# Tuning a minibinder against a DUF4280 domain-containing protein

Target, a DUF4280 domain-containing protein from a Deltaproteobacteria bacterium: MPLQVVNTAKIRCTMSAKPSQLIVPPTNRRTAGGQPAANVRDHRPVVNIAPFGPCMSPSFPPTASATAAAGGALTPMPCQPNTATPWAPGSATVTVADQPALRSTDTCQCAWGGTIAIIDPGQTLVSDV

Starting minibinder, 66 residues: DEKEEIIRDVEELLRKGGKFSEKQFKRMIKFLERKDPEIAAAVIHNYKMGGDQEIIFWSFLYAVNQ

The predicted pose of the binder on its target:
């Protein structure tokens, strides 16, 4: 059963070994389990999607350059989230700040090749289909 | 320069499992506010909510690398 996602949710990217967190501003004006609830528009680099730490993606130019300089030894470089598209698919039934609510099963794509998923929605009381 | 000193000091602190000071945080925020006020506001919000200091540092590095 998908859960509503809130501020400080734990997120992961397929291109980093380090999880990060979702930052949800109180301006969304809805809460779940006492925290601001997220919507699909909460995907702005750093503003909502905090960096994951070193990025292993060969499509990420800093990592590609560092790896080449190291003679092919993978050298991950600090994450620069490139999340131009909203989380998908979002809730079909619930809105937060007039946008589909973010669900624990939704994903966001980083243009550098990572898929971002929610590993801890930050609350367990409110489900969303 | 000053931002390189902050990066070096904070990175070493975090590598050793320590925490950066409020003074160090304010130095990072000063740079962030000049670079991107919206990012600075988000980072301040995360810090006030007890956010992970490594994540805050990586947010600072993001701005440095833009």
């Amino acid at each position: 059963m998908p859960l509503q996602v809130v501020n400080t949710a734990k997120i992961r990217c397929t291109m980093s070994a380090k999880p990060s967190q979702l930052i949800v501003p109180p301006t969304n004006r809805r809460t779940a389990g006492g925290q601001p609830a997220a919507n699909v528009r909460d995907h702005r680099p750093v503003v909502n999607i905090a960096p994951f730490g070193p990025c292993m993606s060969p499509s990420f130019p800093p990592t590609a350059s560092a790896t080449a300089a190291a003679g092919g030894a993978l050298t991950p470089m600090p994450c620069q989230p490139n999340t131009a598209t909203p989380w998908a698919p979002g809730s079909a039934t619930v809105t937060v700040a007039d946008q589909p609510a973010l669900r624990s099963t939704d994903t966001c794509q980083c243009a550098w090749g990572g898929t971002i998923a929610i590993i801890d929605p930050g609350q367990t009381l409110v489900s969303d289909v | 320069d000053e931002k390189e000193e902050i990066i070096r000091d904070v990175e070493e602190l975090l590598r050793k499992g320590g925490k950066f000071s409020e003074k160090q945080f304010k130095r990072m925020i000063k740079f962030l506010e000049r670079k991107d006020p919206e990012i600075a506001a988000a980072v301040i919000h995360n810090y006030k909510m007890g956010g992970d200091q490594e994540i805050i540092f990586w947010s600072f590095l993001y701005a440095v690398n833009q």

The binder met the target through helices 3 and 4, at a site made mostly of loops. It covered a nonpolar patch that included target I23, V46, V47, P51 and P81, and formed salt bridges with target K18 and R44.

All structures and changes in binding here were computed, not measured. Each variant was built on and compared with the reference, meaning the best design so far. Mutations always refer to the binder.

## 1. H45L + Y62M

Binder H45 in helix 3 grazed the target around I23, while Y62 in helix 4 rested on target V46, Q80 and P81. The variant ranked worse. L45 settled against target I23 and M62 kept the tyrosine's partners, but binder I39, I55 and W58 each lost a contact, suggesting a less favorable fit overall.

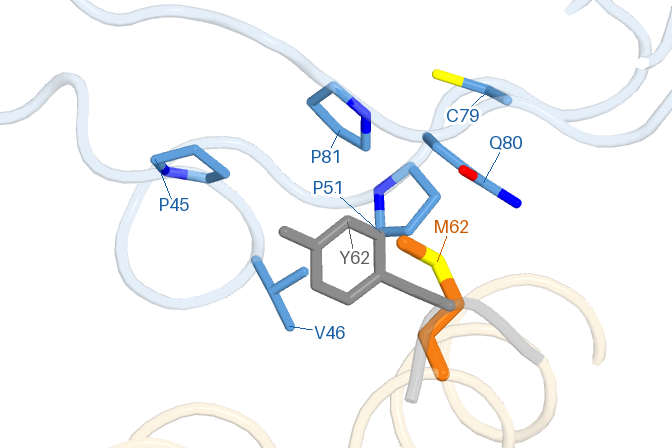
Y62M near target V46, Q80 and P81, with the old side chain gray, the new one orange and target residues blue. Only one of the repeated predictions is pictured each time, with dashes for its possible hydrogen bonds; the text counts only contacts that most of the models share.

## 2. G51R + Y62L

Binder G51, in a loop, brushed target Q21, and Y62 lay against target V46, Q80 and P81. This pair came out far behind in the prediction and could not be placed reliably. Losing either glycine's flexibility or the aromatic ring may have been responsible.

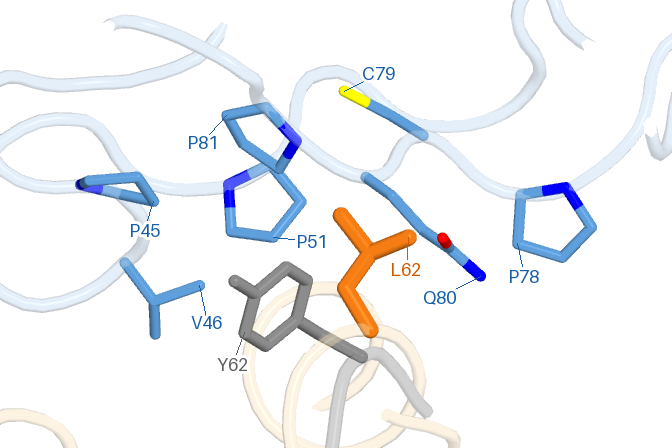
Y62L laid onto the reference pose, near target V46, Q80 and P81.

## 3. E38K + E54D

Binder E38 in helix 3 paired with target R44 and touched V47, while E54 in helix 4 paired with target K18. The variant was inferior by the score. K38 put a positive charge beside target R44, and the shorter D54 held no lasting contact. Losing both salt bridges was the likely cost.

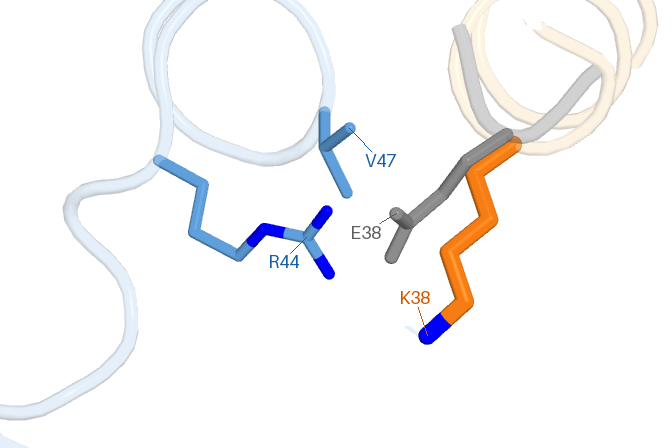
E38K beside target R44 and V47.

## 4. S59N + Q66N

Binder S59 in helix 4 skimmed target V46 and P51, and the terminal Q66 just reached target Q80. The mutations were predicted to be very damaging, and the binding mode became uncertain. Such light contacts did not explain so large a drop, though space at position 59 may be tight.

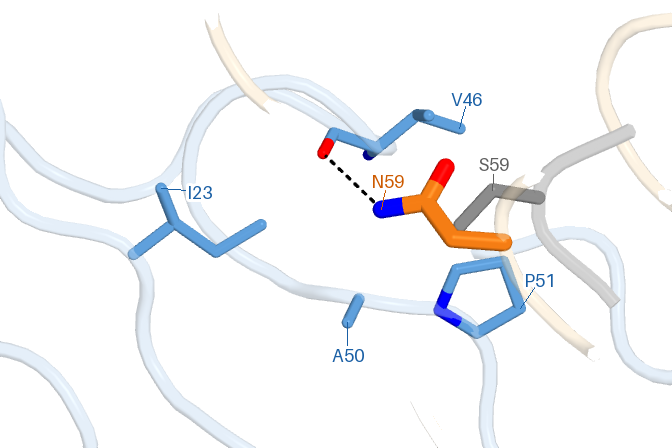
S59N near target V46, A50 and P51.

## 5. E54V + Y62H

Binder E54 supplied the salt bridge to target K18, and Y62 covered target V46, Q80 and P81. The variant ranked far worse, with no dependable placement. Valine cannot pair with lysine, and histidine is smaller and more polar than tyrosine, so either could have contributed.

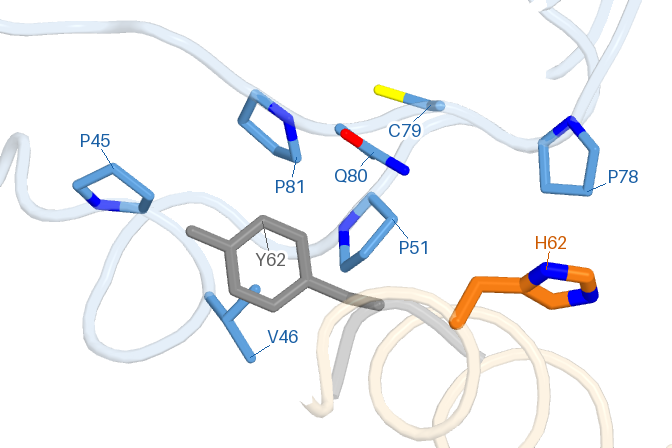
Y62H laid onto the reference pose, near target V46, Q80 and P81.

## 6. W58Y + Y62N

Binder W58 in helix 4 lay across target K18, P51, F52 and G53, a turn from Y62 on target V46, Q80 and P81. The pair came out behind in the prediction. Its contacts were uncertain, but both smaller side chains probably covered less nonpolar surface.

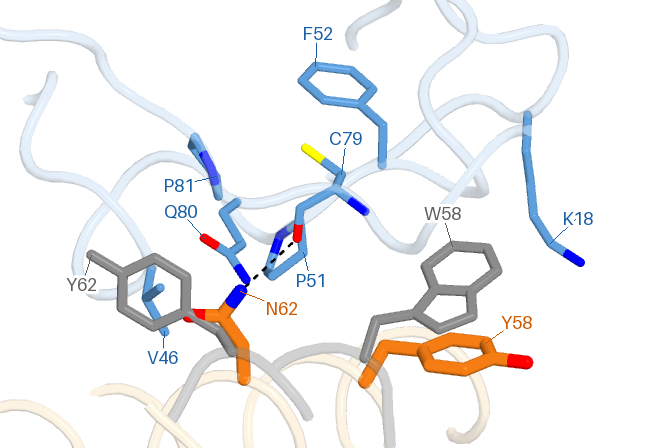
W58Y + Y62N near target K18, V46, P51 and P81.

## 7. I39F + E54S

Binder I39 in helix 3 leaned on target V46, and E54 paired with target K18. The variant was far inferior by the score and lacked a trustworthy pose. Serine removed the charge, while phenylalanine may have crowded the valine.

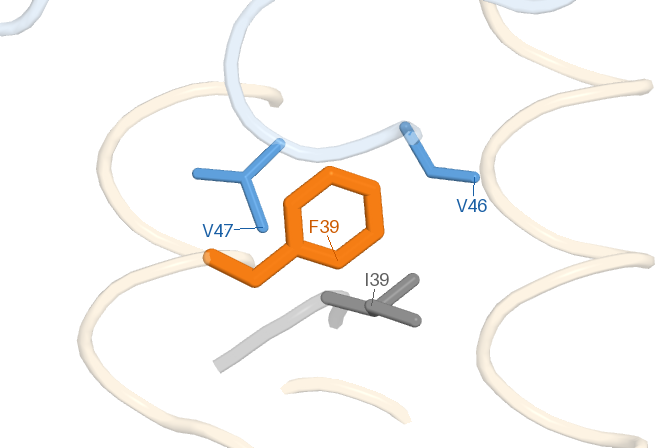
I39F beside target V46 and V47.

## 8. E38Q + N46S

Binder E38 engaged target R44 and V47, and N46 in helix 3 touched target I23. This variant ranked worse. Q38 kept only a hydrogen bond to the arginine, and S46 made no consistent contact. As in variant 3, losing the negative charge plausibly mattered, although neither variant isolated it.

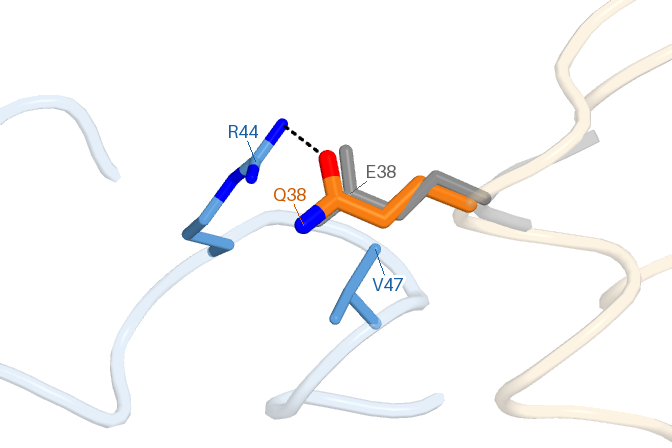
E38Q beside target R44 and V47.

## 9. N46D + E54Q

Binder N46 sat against target I23, and E54 bridged to target K18. The pair was predicted to be highly damaging, leaving the pose unresolved. Likely liabilities were a new charge beside isoleucine and a missing one beside lysine.

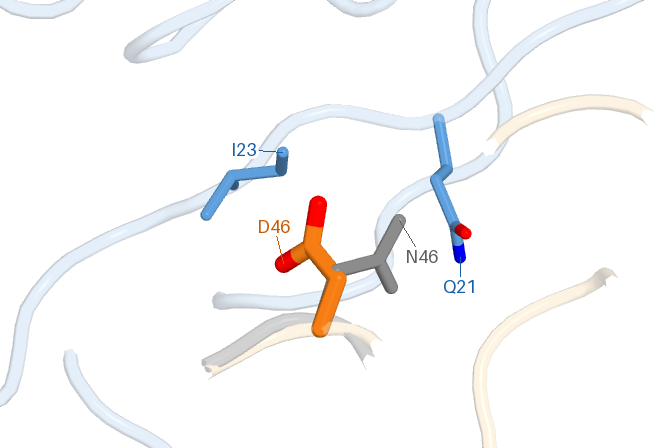
N46D laid onto the reference pose, near target Q21 and I23.

## 10. I39K + A42E + E54D

Binder I39 and A42 in helix 3 covered target V46 and V47 respectively, and E54 reached target K18. The variant ranked far worse and found no convincing placement. Charged groups probably suited the valines poorly, and aspartate had already failed to hold the lysine in variant 3.

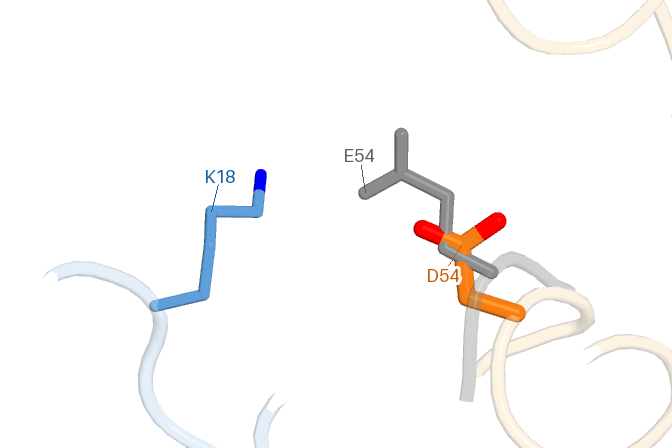
E54D laid onto the reference pose, near target K18.

## 11. H45Q + N46H

Binder H45 lightly touched target N7, I23, V24 and P26, and N46 rested on target I23. The variant came out ahead in the prediction and became the reference. Both new residues contacted target I23, with Q45 hydrogen bonding to the backbone of target V24 and H46 to target Q21. Adding polar bonds around a retained nonpolar contact probably helped, though neither mutation could be credited alone.

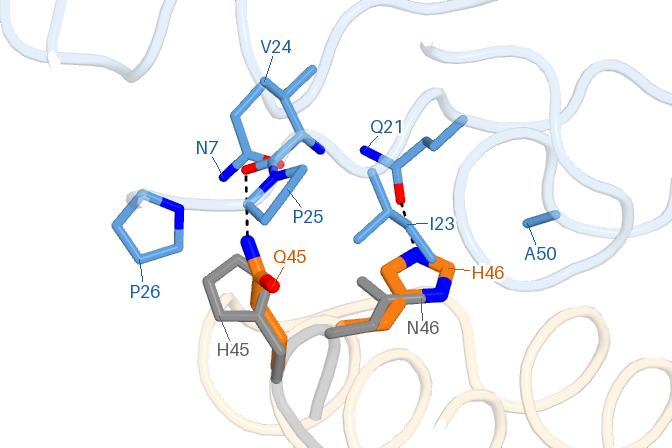
H45Q + N46H near target Q21, I23 and V24.

## 12. V43L + Y47F

In helix 3, binder V43 grazed target V46, and Y47 had no persistent partner on the target. The pair was superior by the score and was carried forward. L43 only brushed target I23, and F47 stayed off the interface.

Nearby, binder Q45 shifted from target I23 to P26, H46 reached target T8, and M49 gained a backbone hydrogen bond with target Q35, although W58 lost target P51. The benefit may have come indirectly, through repacking within the binder.

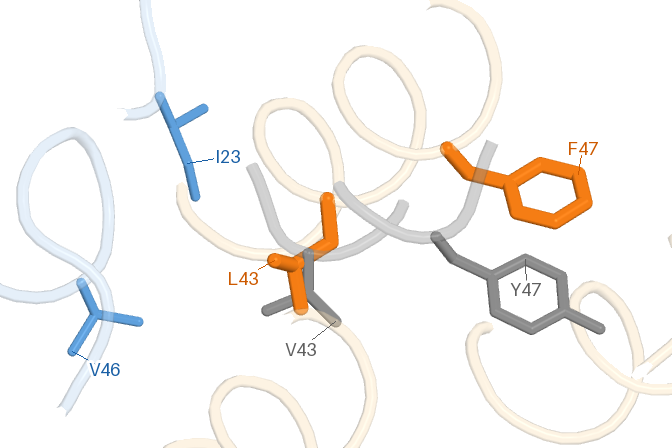
V43L + Y47F with target I23 and V46.

## 13. F20L + F47Y

Neither binder F20, in a loop, nor F47 steadily touched the target. The variant ranked far worse. The replacements made no lasting target contact either, so the interface offered no explanation. A change in the binder's internal packing was one possibility.

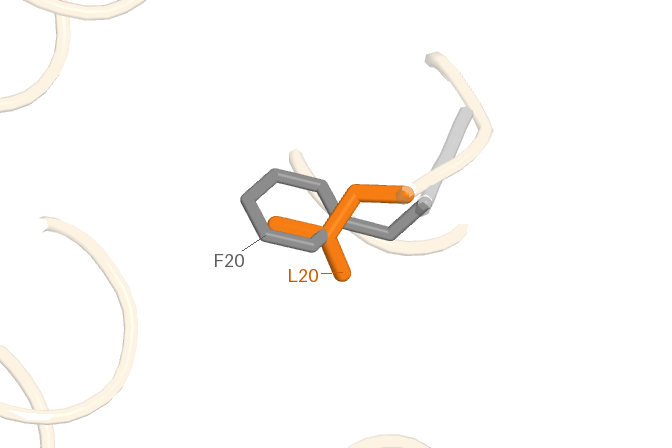
F20L, with no target residue close enough to draw.

## 14. I39L + D52G

Binder I39 contacted target V46, while the loop residue D52 lay against target Q21 and shared a backbone hydrogen bond with it. The variant fell far behind in the prediction, its pose in doubt. Glycine may have loosened the loop, or leucine's different branching may have fitted the valine poorly.

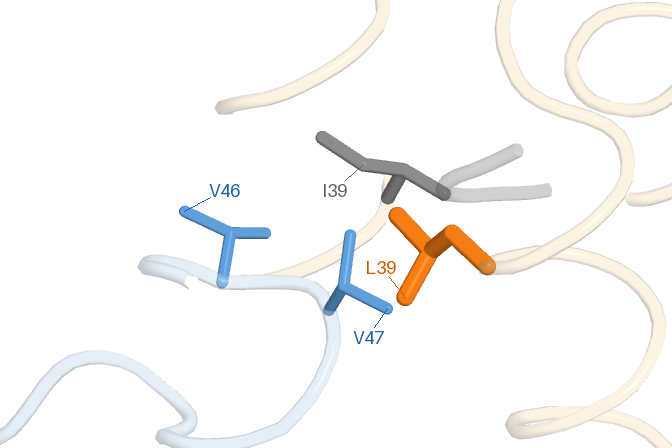
I39L beside target V46 and V47.

## 15. D52Q + I55Y

Binder D52 held target Q21, and I55 in helix 4 sat on target S20 and Q21. The result was far inferior by the score, with no reliable contacts to inspect. Tyrosine may have been too bulky, and glutamine may have disturbed the loop leading into the helix.

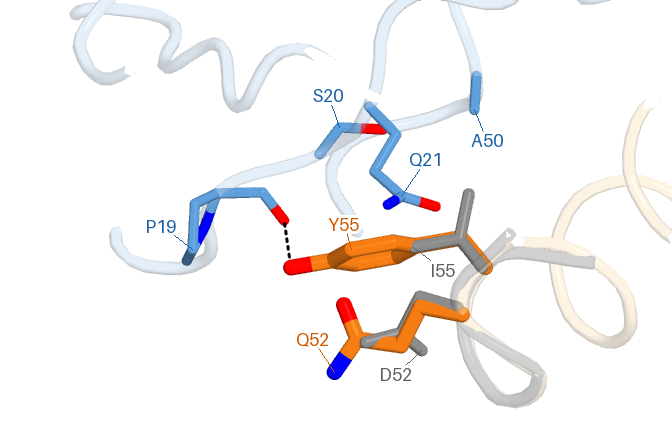
D52Q + I55Y near target S20, Q21 and A50.

## 16. A42L + Y62W

Binder A42 fitted against target V47, and Y62 now lay on target V46, P51 and Q80. Enlarging both was predicted to be very damaging. No clear pose emerged, perhaps because one or both sites lacked room for the extra bulk.

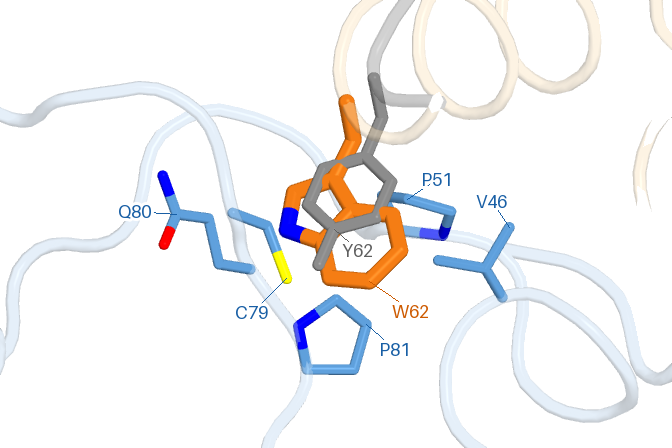
Y62W near target V46, P51 and Q80.

## 17. G50P + S59L

Binder G50, in the loop, just reached target T8, and S59 skimmed target V46, A50 and P51. The variant ranked far worse and could not be positioned with confidence. Proline may have strained the turn, and leucine, like asparagine earlier, may have overfilled position 59.

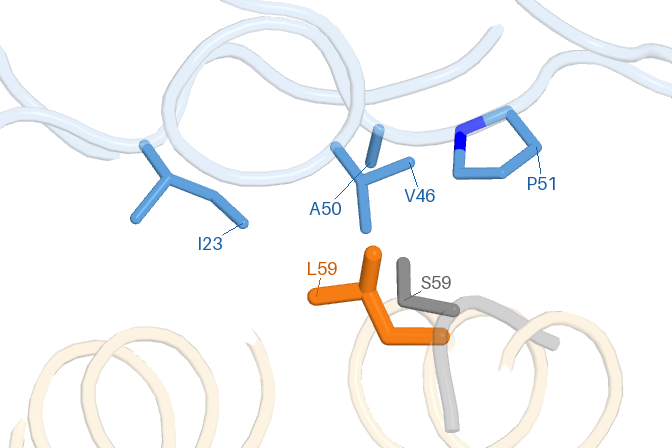
S59L laid onto the reference pose, near target V46, A50 and P51.

## 18. F20L + L43V + L61V

Binder L43 brushed target I23, while F20 and the helix 4 residue L61 had no stable target partners. The combination was predicted to be advantageous and became the reference.

V61 now met target P78, V43 still grazed target I23, and L20 stayed off the interface. Binder H46 gained a hydrogen bond to the backbone of target L22, I55 reached target A50 and W58 reached target G53, while Y62 lost target P51. The smaller side chains may have let the helices seat better. F20L also appeared in variant 13, so it was not prohibitive in every context.

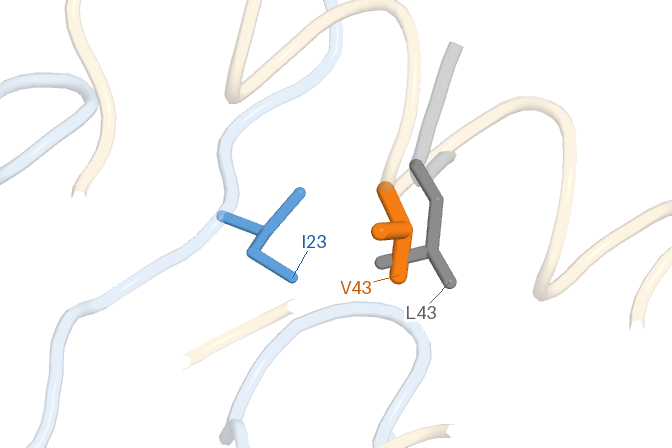
L43V beside target I23.

## The best design and what the predictions favor

Variant 18 was the best overall and ranked far better than the start, with a confidently predicted interface. It carried F20L + H45Q + N46H + Y47F + L61V, position 43 having returned to valine.

Final sequence: DEKEEIIRDVEELLRKGGKLSEKQFKRMIKFLERKDPEIAAAVIQHFKMGGDQEIIFWSFVYAVNQ

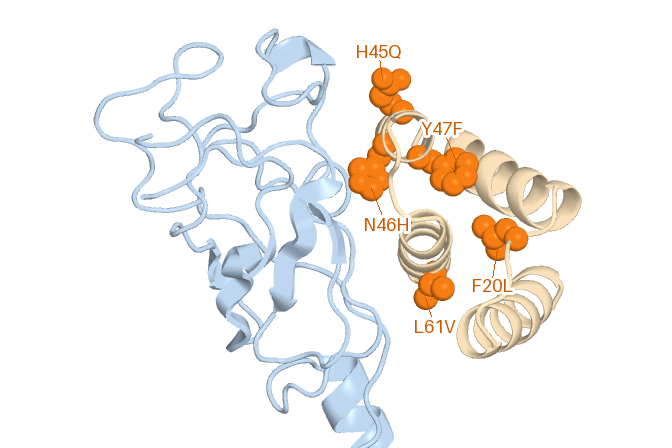
The final complex, with the target pale blue, the binder pale orange and side chains that differ from the start as orange spheres.

The predictions favor a closely fitted nonpolar face between two glutamates, binder E38 for target R44 and E54 for target K18. Compact I39 and A42 suit target V46 and V47, and I55 suits target S20, Q21 and A50. The binder's aromatic W58 and Y62, joined by V61, cover the proline-rich loops. Around target Q21, the models favor hydrogen bonds from binder H46 and D52, while binder M49 adds a backbone bond with target Q35.

Since every variant combined mutations, the rules for single positions remain inferences. The predictions argue against shortening, neutralizing or reversing the glutamates, placing charges against the target valines, and replacing W58 or Y62. They also discourage extra bulk at binder positions 39, 42, 55 and 59, and changes to the binder's G50 to D52 loop.